# Minibinder variants against a Bacillota AP2 domain-containing protein

The target is an AP2 domain-containing protein from Bacillota, possibly a single domain of it. Its binding site is a helical surface flanked by loops.

Target sequence: MGAFIDLTGKTFGRLTVLREAPKNRSATGRSQRMWLCRCSCGNEKVVFGEKLRQGRTLSCGCLHEDIIKTARDQTTHGESRSRLHTVWAGMLKRCRNPRHHQYANYGGRGITVCPEWYSYESFRDWAMSSGYDPEAPRGVCTLDRIDVNGNYEPSNCRWVDMKVQASNRRAPRRNHQ

Starting minibinder, 74 residues: LMAEILRLQREVNAYIDGLPPGYDPDDPAFMRQMEIFQKRAEGLFRRAVRAGDAAAHEVAARTFMRMIDAYDPN

A model of the two together, with the target as the first chain:
């Protein structure tokens, strides 16, 4: 066994590890363990184990493409800030700004935001890898805490499609999205 | 780490305090400067998190909140 750490079956962002792949030698000649992963988009990618464990690789590349597309769409619509940026800022305001109208229900109750999510890039990477849909209409894909008394952190947050939960059982018309 | 974060905080505060009344947060020059600050803050913030430095984290968090209030009125 040696120093082997088996990542098989573990999930990192959009990637699920299928098996170890043949080692690849770095530019300095050192061998590094690599892992074949299945991305939730259907693609496969071979990733260094170190990058998986460090959270530096979260998709086959589709996460980056979604982020770029969202930024391009924002510019096309003349918006200076993305919807996700507004979600992020709102979360921090209601938890940290005593003058915010929702503070009494969040920060005033001791609800905090995990340290890493003070970085928008970290929050965006989590959101895009955890089910945030940048194409969803306003109010459909919303940030929700699983335990309403718990903090904002990856283990206690999800994206909720209120249309599916709150409306009738018929799906929205697909042809007119 | 703390010295770098405190310097960034002073620069952010000085810039925002110097903005004219009724400035336009969609102005390209404002947006460009805030993006520069945000990239610096995120780098230092990640270092504070990795180091487990709660005092540095709090100063960085306050700096982020000042920037958020300046460019996101909501």
């Amino acid at each position: 066994m040696g120093a082997f750490i088996d990542l098989t079956g573990k999930t990192f962002g959009r990637l699920t590890v299928l098996r170890e792949a043949p080692k690849n030698r770095s530019a300095t000649g050192r061998s590094q363990r690599m892992w074949l992963c299945r991305c939730s988009c259907g693609n496969e990618k071979v990733v260094f184990g170190e990058k998986l464990r460090q959270g530096r690789t979260l998709s086959c590349g589709c996460l980056h493409e979604d982020i770029i597309k969202t930024a391009r769409d924002q510019t096309t619509h003349g918006e200076s800030r993305s919807r996700l940026h507004t979600v992020w800022a709102g979360m921090l305001k209601r938890c940290r700004n005593p003058r915010h109208h929702q503070y009494a229900n969040y920060g005033g109750r001791g609800i905090t935001v995990c340290p890493e999510w003070y970085s928008y890039e970290s929050f965006r990477d989590w959101a895009m890898s955890s089910g945030y849909d940048p194409e969803a209409p306003r109010g459909v894909c919303t940030l929700d805490r699983i335990d309403v008394n718990g903090n904002y952190e990856p283990s206690n947050c999800r994206w909720v499609d209120m249309k599916v939960q709150a409306s009738n059982r018929r799906a929205p018309r697909r042809n007119h999205q | 780490l703390m010295a770098e974060i405190l310097r960034l905080q002073r620069e952010v505060n000085a810039y925002i305090d110097g903005l004219p009344p009724g400035y336009d947060p969609d102005d390209p020059a404002f947006m460009r400067q805030m993006e520069i600050f945000q990239k610096r803050a995120e780098g230092l913030f990640r270092r504070a998190v990795r180091a487990g430095d709660a005092a540095a984290h709090e100063v960085a968090a306050r700096t982020f909140m000042r920037m958020i209030d300046a460019y996101d009125p909501n």

The binder's helix 3 lies along target W88, A89, L92, K93 and R96, while helix 2 faces the target stretch from P115 to E121. All structures and outcomes here come from computation, and none is measured experimentally.

## 1. E42L and D72V

Binder E42, in helix 2, hydrogen-bonds to the backbone of target Y120, and binder loop residue D72 forms a salt bridge with target K93. Replacing both is predicted to be harmful. The model cannot place this candidate reliably. Hydrophobic side chains support neither polar interaction, so either loss could matter.

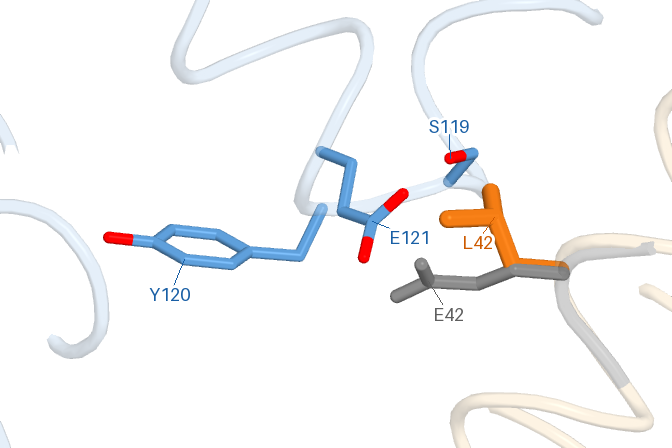
E42L overlaid on the earlier pose near target S119, Y120 and E121, with the old side chain gray, the new one orange and target residues blue. Throughout, dashed lines are the polar contacts of just the one model drawn; some don't hold up in repeat predictions, and the text doesn't count them.

## 2. E42D

Besides bonding to target Y120, binder E42 touches target S119 and the like-charged E121. With aspartate here, computed binding goes up sharply, and this candidate becomes the running best. D42 keeps the backbone bond, and new hydrogen bonds join binder Q38, H57 and D69 to target H85, the P115 backbone and N97, respectively. The shorter side chain may let both helices settle more favorably.

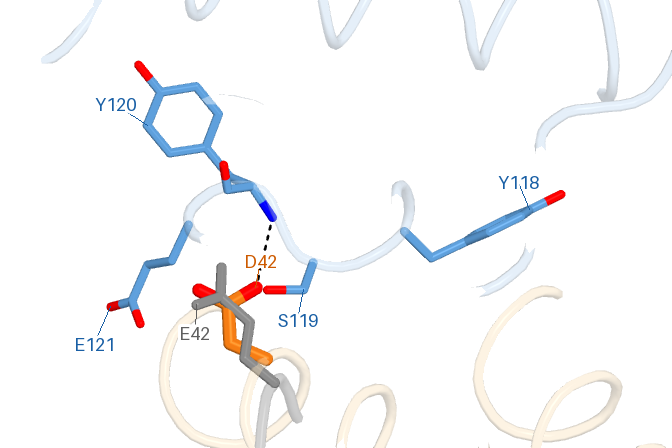
E42D beside target Y118, S119, Y120 and E121.

## 3. H57F

Binder H57, in helix 3, rests against target P115 and Y118 and hydrogen-bonds to the P115 backbone. By the model, the candidate is far less likely to bind. Phenylalanine touches the same residues but cannot form that bond, which suggests that a ring alone is insufficient.

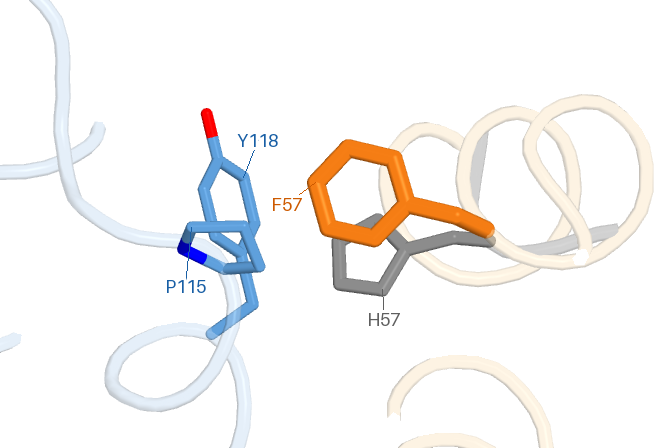
H57F near target P115 and Y118, with the old binder overlaid on the new pose.

## 4. V49H and Y71E

Binder V49, in helix 2, touches target P115 and E116. Binder Y71, in helix 3, contacts target H85 and has a backbone hydrogen bond to R81. Computed binding goes down steeply. H49 loses P115, while E71 forms a salt bridge with R81 and binder D26 loses its own. Poorer cover of the proline may contribute, but the changes are not separated.

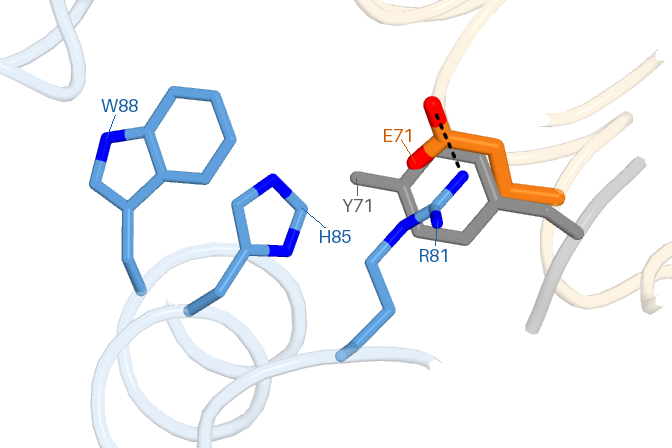
Y71E with target R81, H85 and W88.

## 5. D26Q and A61E

Binder loop residue D26 pairs with target R81, and binder A61, in helix 3, sits against target Y118. The combination is predicted to be very harmful, and no dependable pose emerges. Glutamate may be too large and polar beside the tyrosine, though removing the D26 charge could also count.

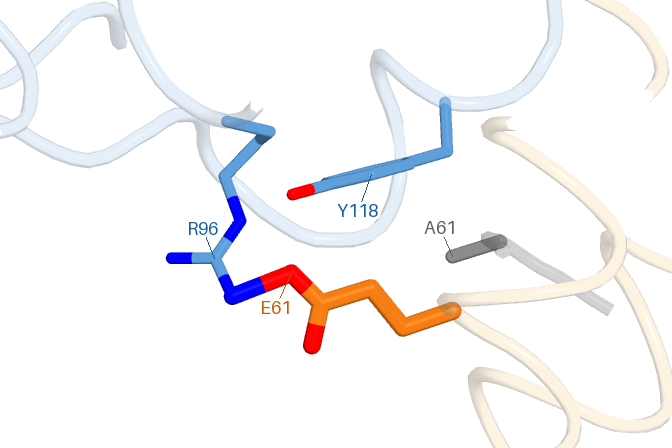
A61E with target R96 and Y118.

## 6. D26E and M31K

Binder D26 has its salt bridge to target R81, while binder M31, in helix 2, leans on target E79. Computed binding is essentially unchanged, and the running best stays. Neither new residue holds a lasting target contact, so these peripheral interactions appear dispensable.

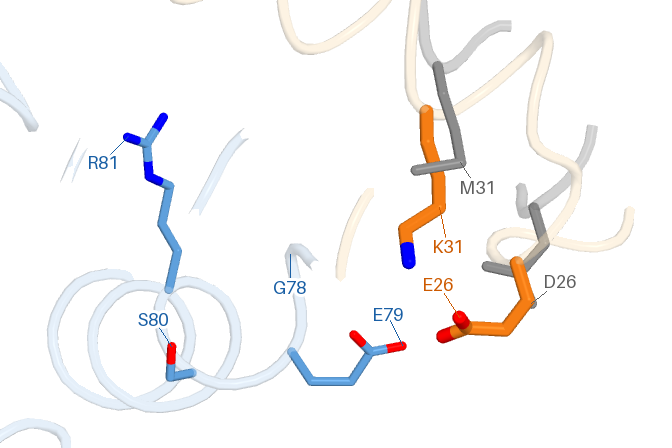
M31K and D26E near target G78, E79, S80 and R81.

## 7. I68S

Binder I68, in helix 3, nestles among target W88, L92 and K93. Serine makes the design much less likely to bind, by the model, and leaves its placement uncertain. A small polar group probably cannot cover this hydrophobic patch.

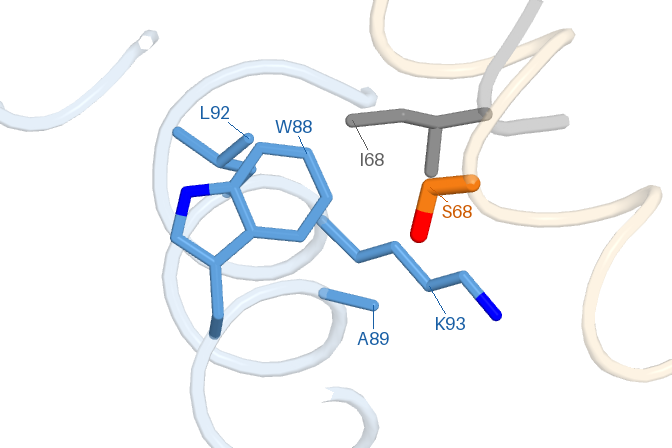
I68S facing target W88, A89, L92 and K93.

## 8. F45D and R62D

Binder F45, in helix 2, lies against target Y118 and S119, whereas binder R62, in helix 3, only grazes target R96. Computed binding falls heavily, with no trustworthy pose to inspect. Placing a carboxylate against Y118 is a plausible cost, but R62D may share the blame.

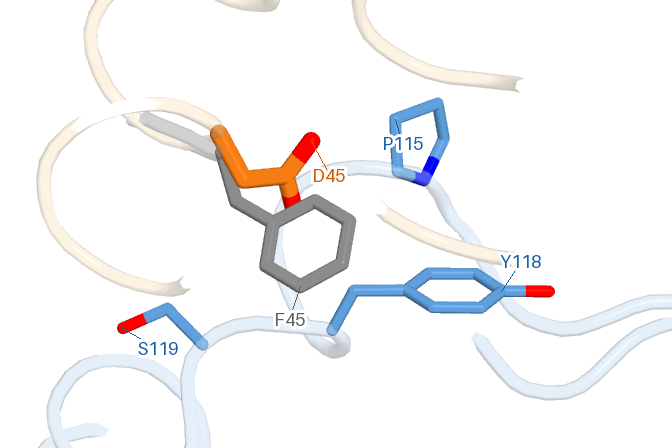
F45D overlaid on the earlier pose near target P115, Y118 and S119.

## 9. A61W and N74E

Binder A61 meets target Y118, and the binder's terminal N74 brushes target K93 and H100. These changes are predicted to be strongly harmful. The model finds no convincing arrangement. Tryptophan may overcrowd a space suited to alanine, although its effect is not isolated.

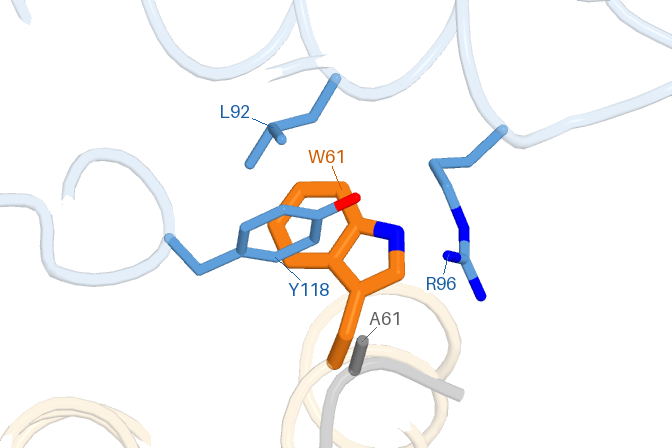
A61W overlaid on the earlier pose near target L92, R96 and Y118.

## 10. D42N

Binder D42 touches target S119 and bonds to the Y120 backbone, close to the negative E121. With the neutral amide, computed binding goes down. N42 retains the bond and touches both S119 and E121, so the contacts do not explain the decline. Removing an apparent charge repulsion need not help.

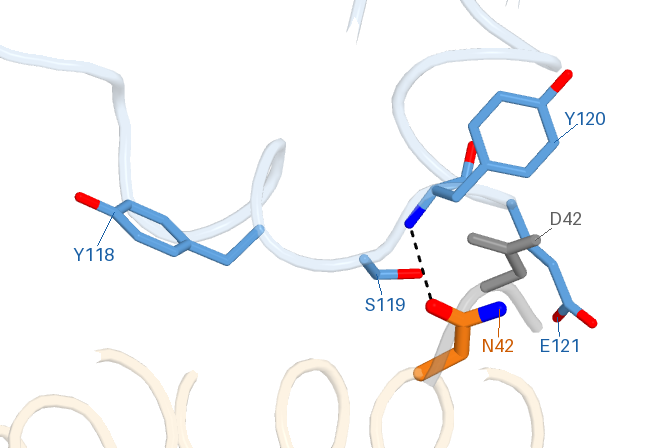
D42N beside target Y118, S119, Y120 and E121.

## 11. M65E and Y71A

Binder M65, in helix 3, spans target L92, K93 and R96, while binder Y71 contacts target H85 and R81. The model rates this candidate far less likely to bind. The pose shifts: E65 forms a salt bridge with R96 but leaves L92 and K93, A71 has no persistent contact, and binder D26 loses R81. The new charge pair apparently cannot repay these losses.

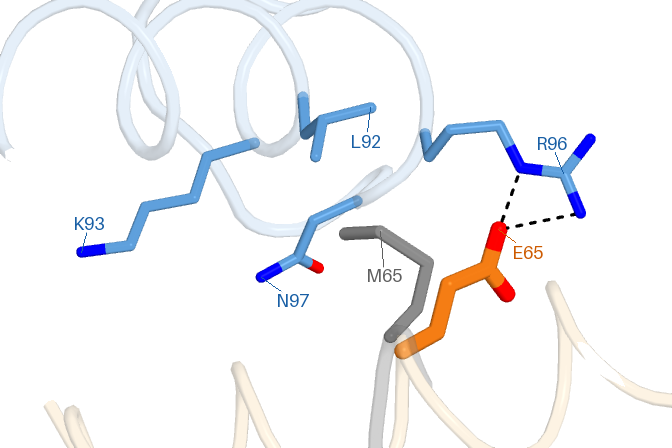
M65E with target L92, K93, R96 and N97.

## 12. I68L and Y71E

Binder I68 touches target W88, L92 and K93, and binder Y71 meets target H85 and R81. Together the changes are predicted to be helpful, and both join E42D in the running best. L68 keeps L92 and K93, while E71 takes over the R81 salt bridge from binder D26. Y71E also appears in candidate 4, so the accompanying change seems to decide the difference, though the effect of Y71E alone is unknown.

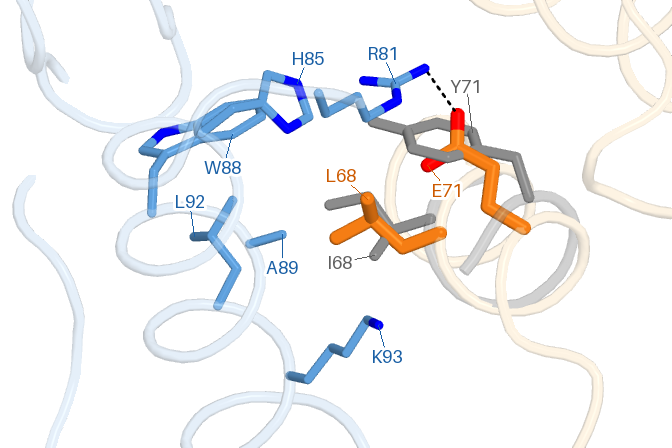
I68L and Y71E with target R81, H85, W88, A89, L92 and K93.

## 13. M34Q

Binder M34, in helix 2, has no stable contact with the target. The change is predicted to be harmless, but brings no gain and is not carried forward. Q34 also stays out of contact, which probably explains the tolerance.

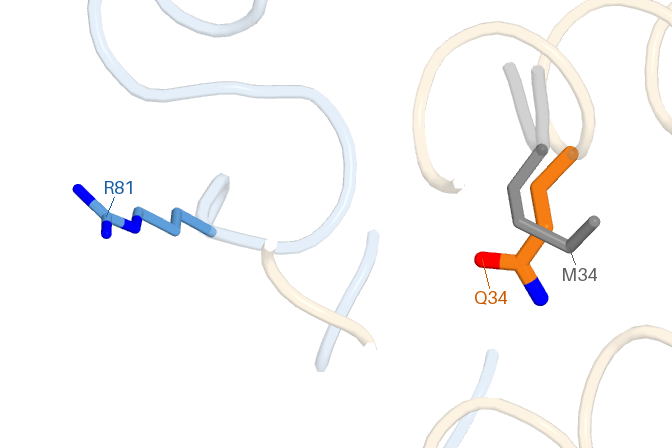
M34Q with target R81.

## 14. F45V and F64I

Binder F45 touches target Y118, and binder F64, in helix 3, touches target W88 and L92. Computed binding goes up, and the running best takes both changes. In a shifted pose, V45 meets target Y118 and S119, and I64 meets W88 and Y118. Binder L68 regains target W88, and binder M65 and D26 recover target K93 and R81, respectively. Smaller hydrophobic side chains may seat the helices better, but the credit belongs to the pair.

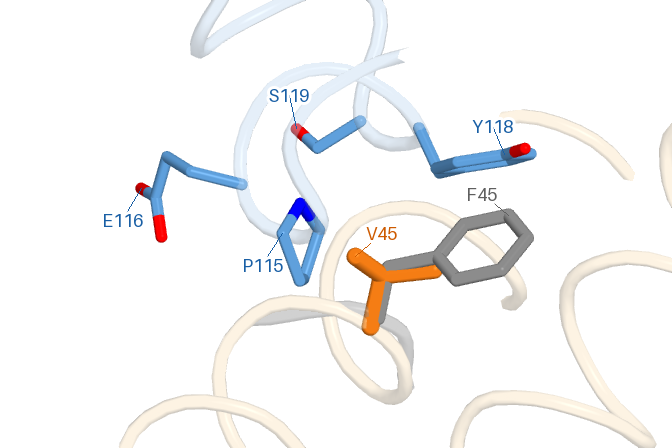
F45V near target P115, E116, Y118 and S119.

## 15. M65Q

Binder M65 lies across target L92, K93 and R96. With glutamine, the design is less likely to bind, by the model. Q65 merely skims those residues and target N97. Its length is similar, so methionine's nonpolar character is probably what suits the leucine and the aliphatic stems of lysine and arginine.

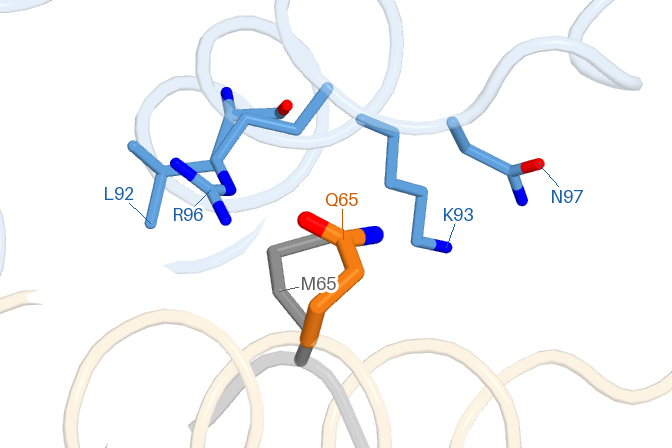
M65Q with target L92, K93, R96 and N97.

## 16. D42V and R46L

Binder D42 bonds to the target Y120 backbone, and binder R46, in helix 2, forms a salt bridge with target E121. The pair of changes is predicted to be harmful. V42 still touches target S119 and E121 but loses the hydrogen bond, and L46 only just reaches target S122. Either missing polar interaction could account for the drop.

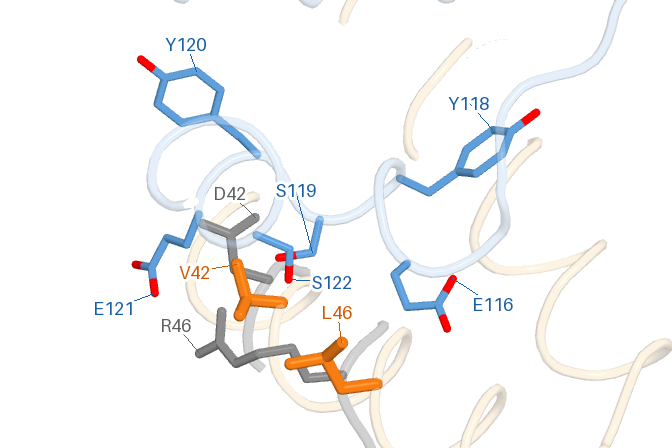
D42V and R46L with target E116, Y118, S119, Y120, E121 and S122.

## The overall best

Candidate 14 ranks highest, carrying E42D, F45V, F64I, I68L and Y71E. Its interface is confidently modelled, and its predicted binding is far better than that of the start.

Final sequence: LMAEILRLQREVNAYIDGLPPGYDPDDPAFMRQMEIFQKRADGLVRRAVRAGDAAAHEVAARTIMRMLDAEDPN

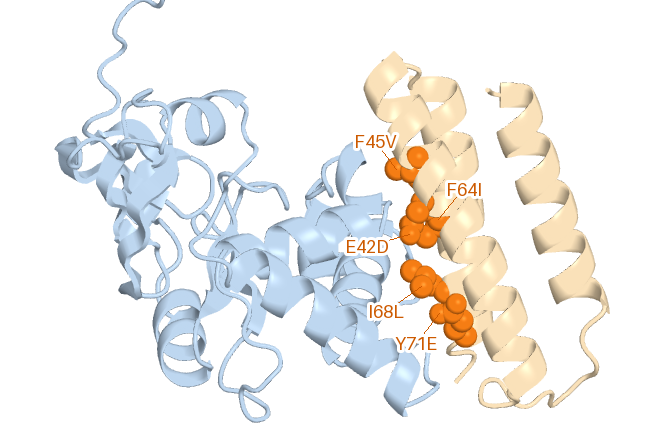
The final complex, with the target pale blue, the binder pale orange and side chains that differ from the start as orange spheres.

## What this target wants

The predictions favor a hydrophobic center over target W88, L92 and Y118: leucine or isoleucine at binder position 68, methionine at 65, a small alanine at 61, and the aliphatic pair V45 and I64. Binder V49 extends this surface to target P115.

Around that center, they favor hydrogen bonds to the target backbone, from aspartate at binder position 42 to Y120 and from histidine at 57 to P115. The best design also has salt bridges from binder R46, E58 and D72 to target E121, R96 and K93, respectively, although their individual value is untested. Binder E71 sits by target R81, and binder positions 26, 31 and 34 show some tolerance.

The predictions disfavor polar replacements at binder positions 65 and 68, phenylalanine at 57, and glutamate or asparagine in place of D42. With less certainty, because the changes come in pairs, they also argue against bulk or charge at 61, aspartate at 45, histidine at 49, and hydrophobic residues at 42, 46 or 72.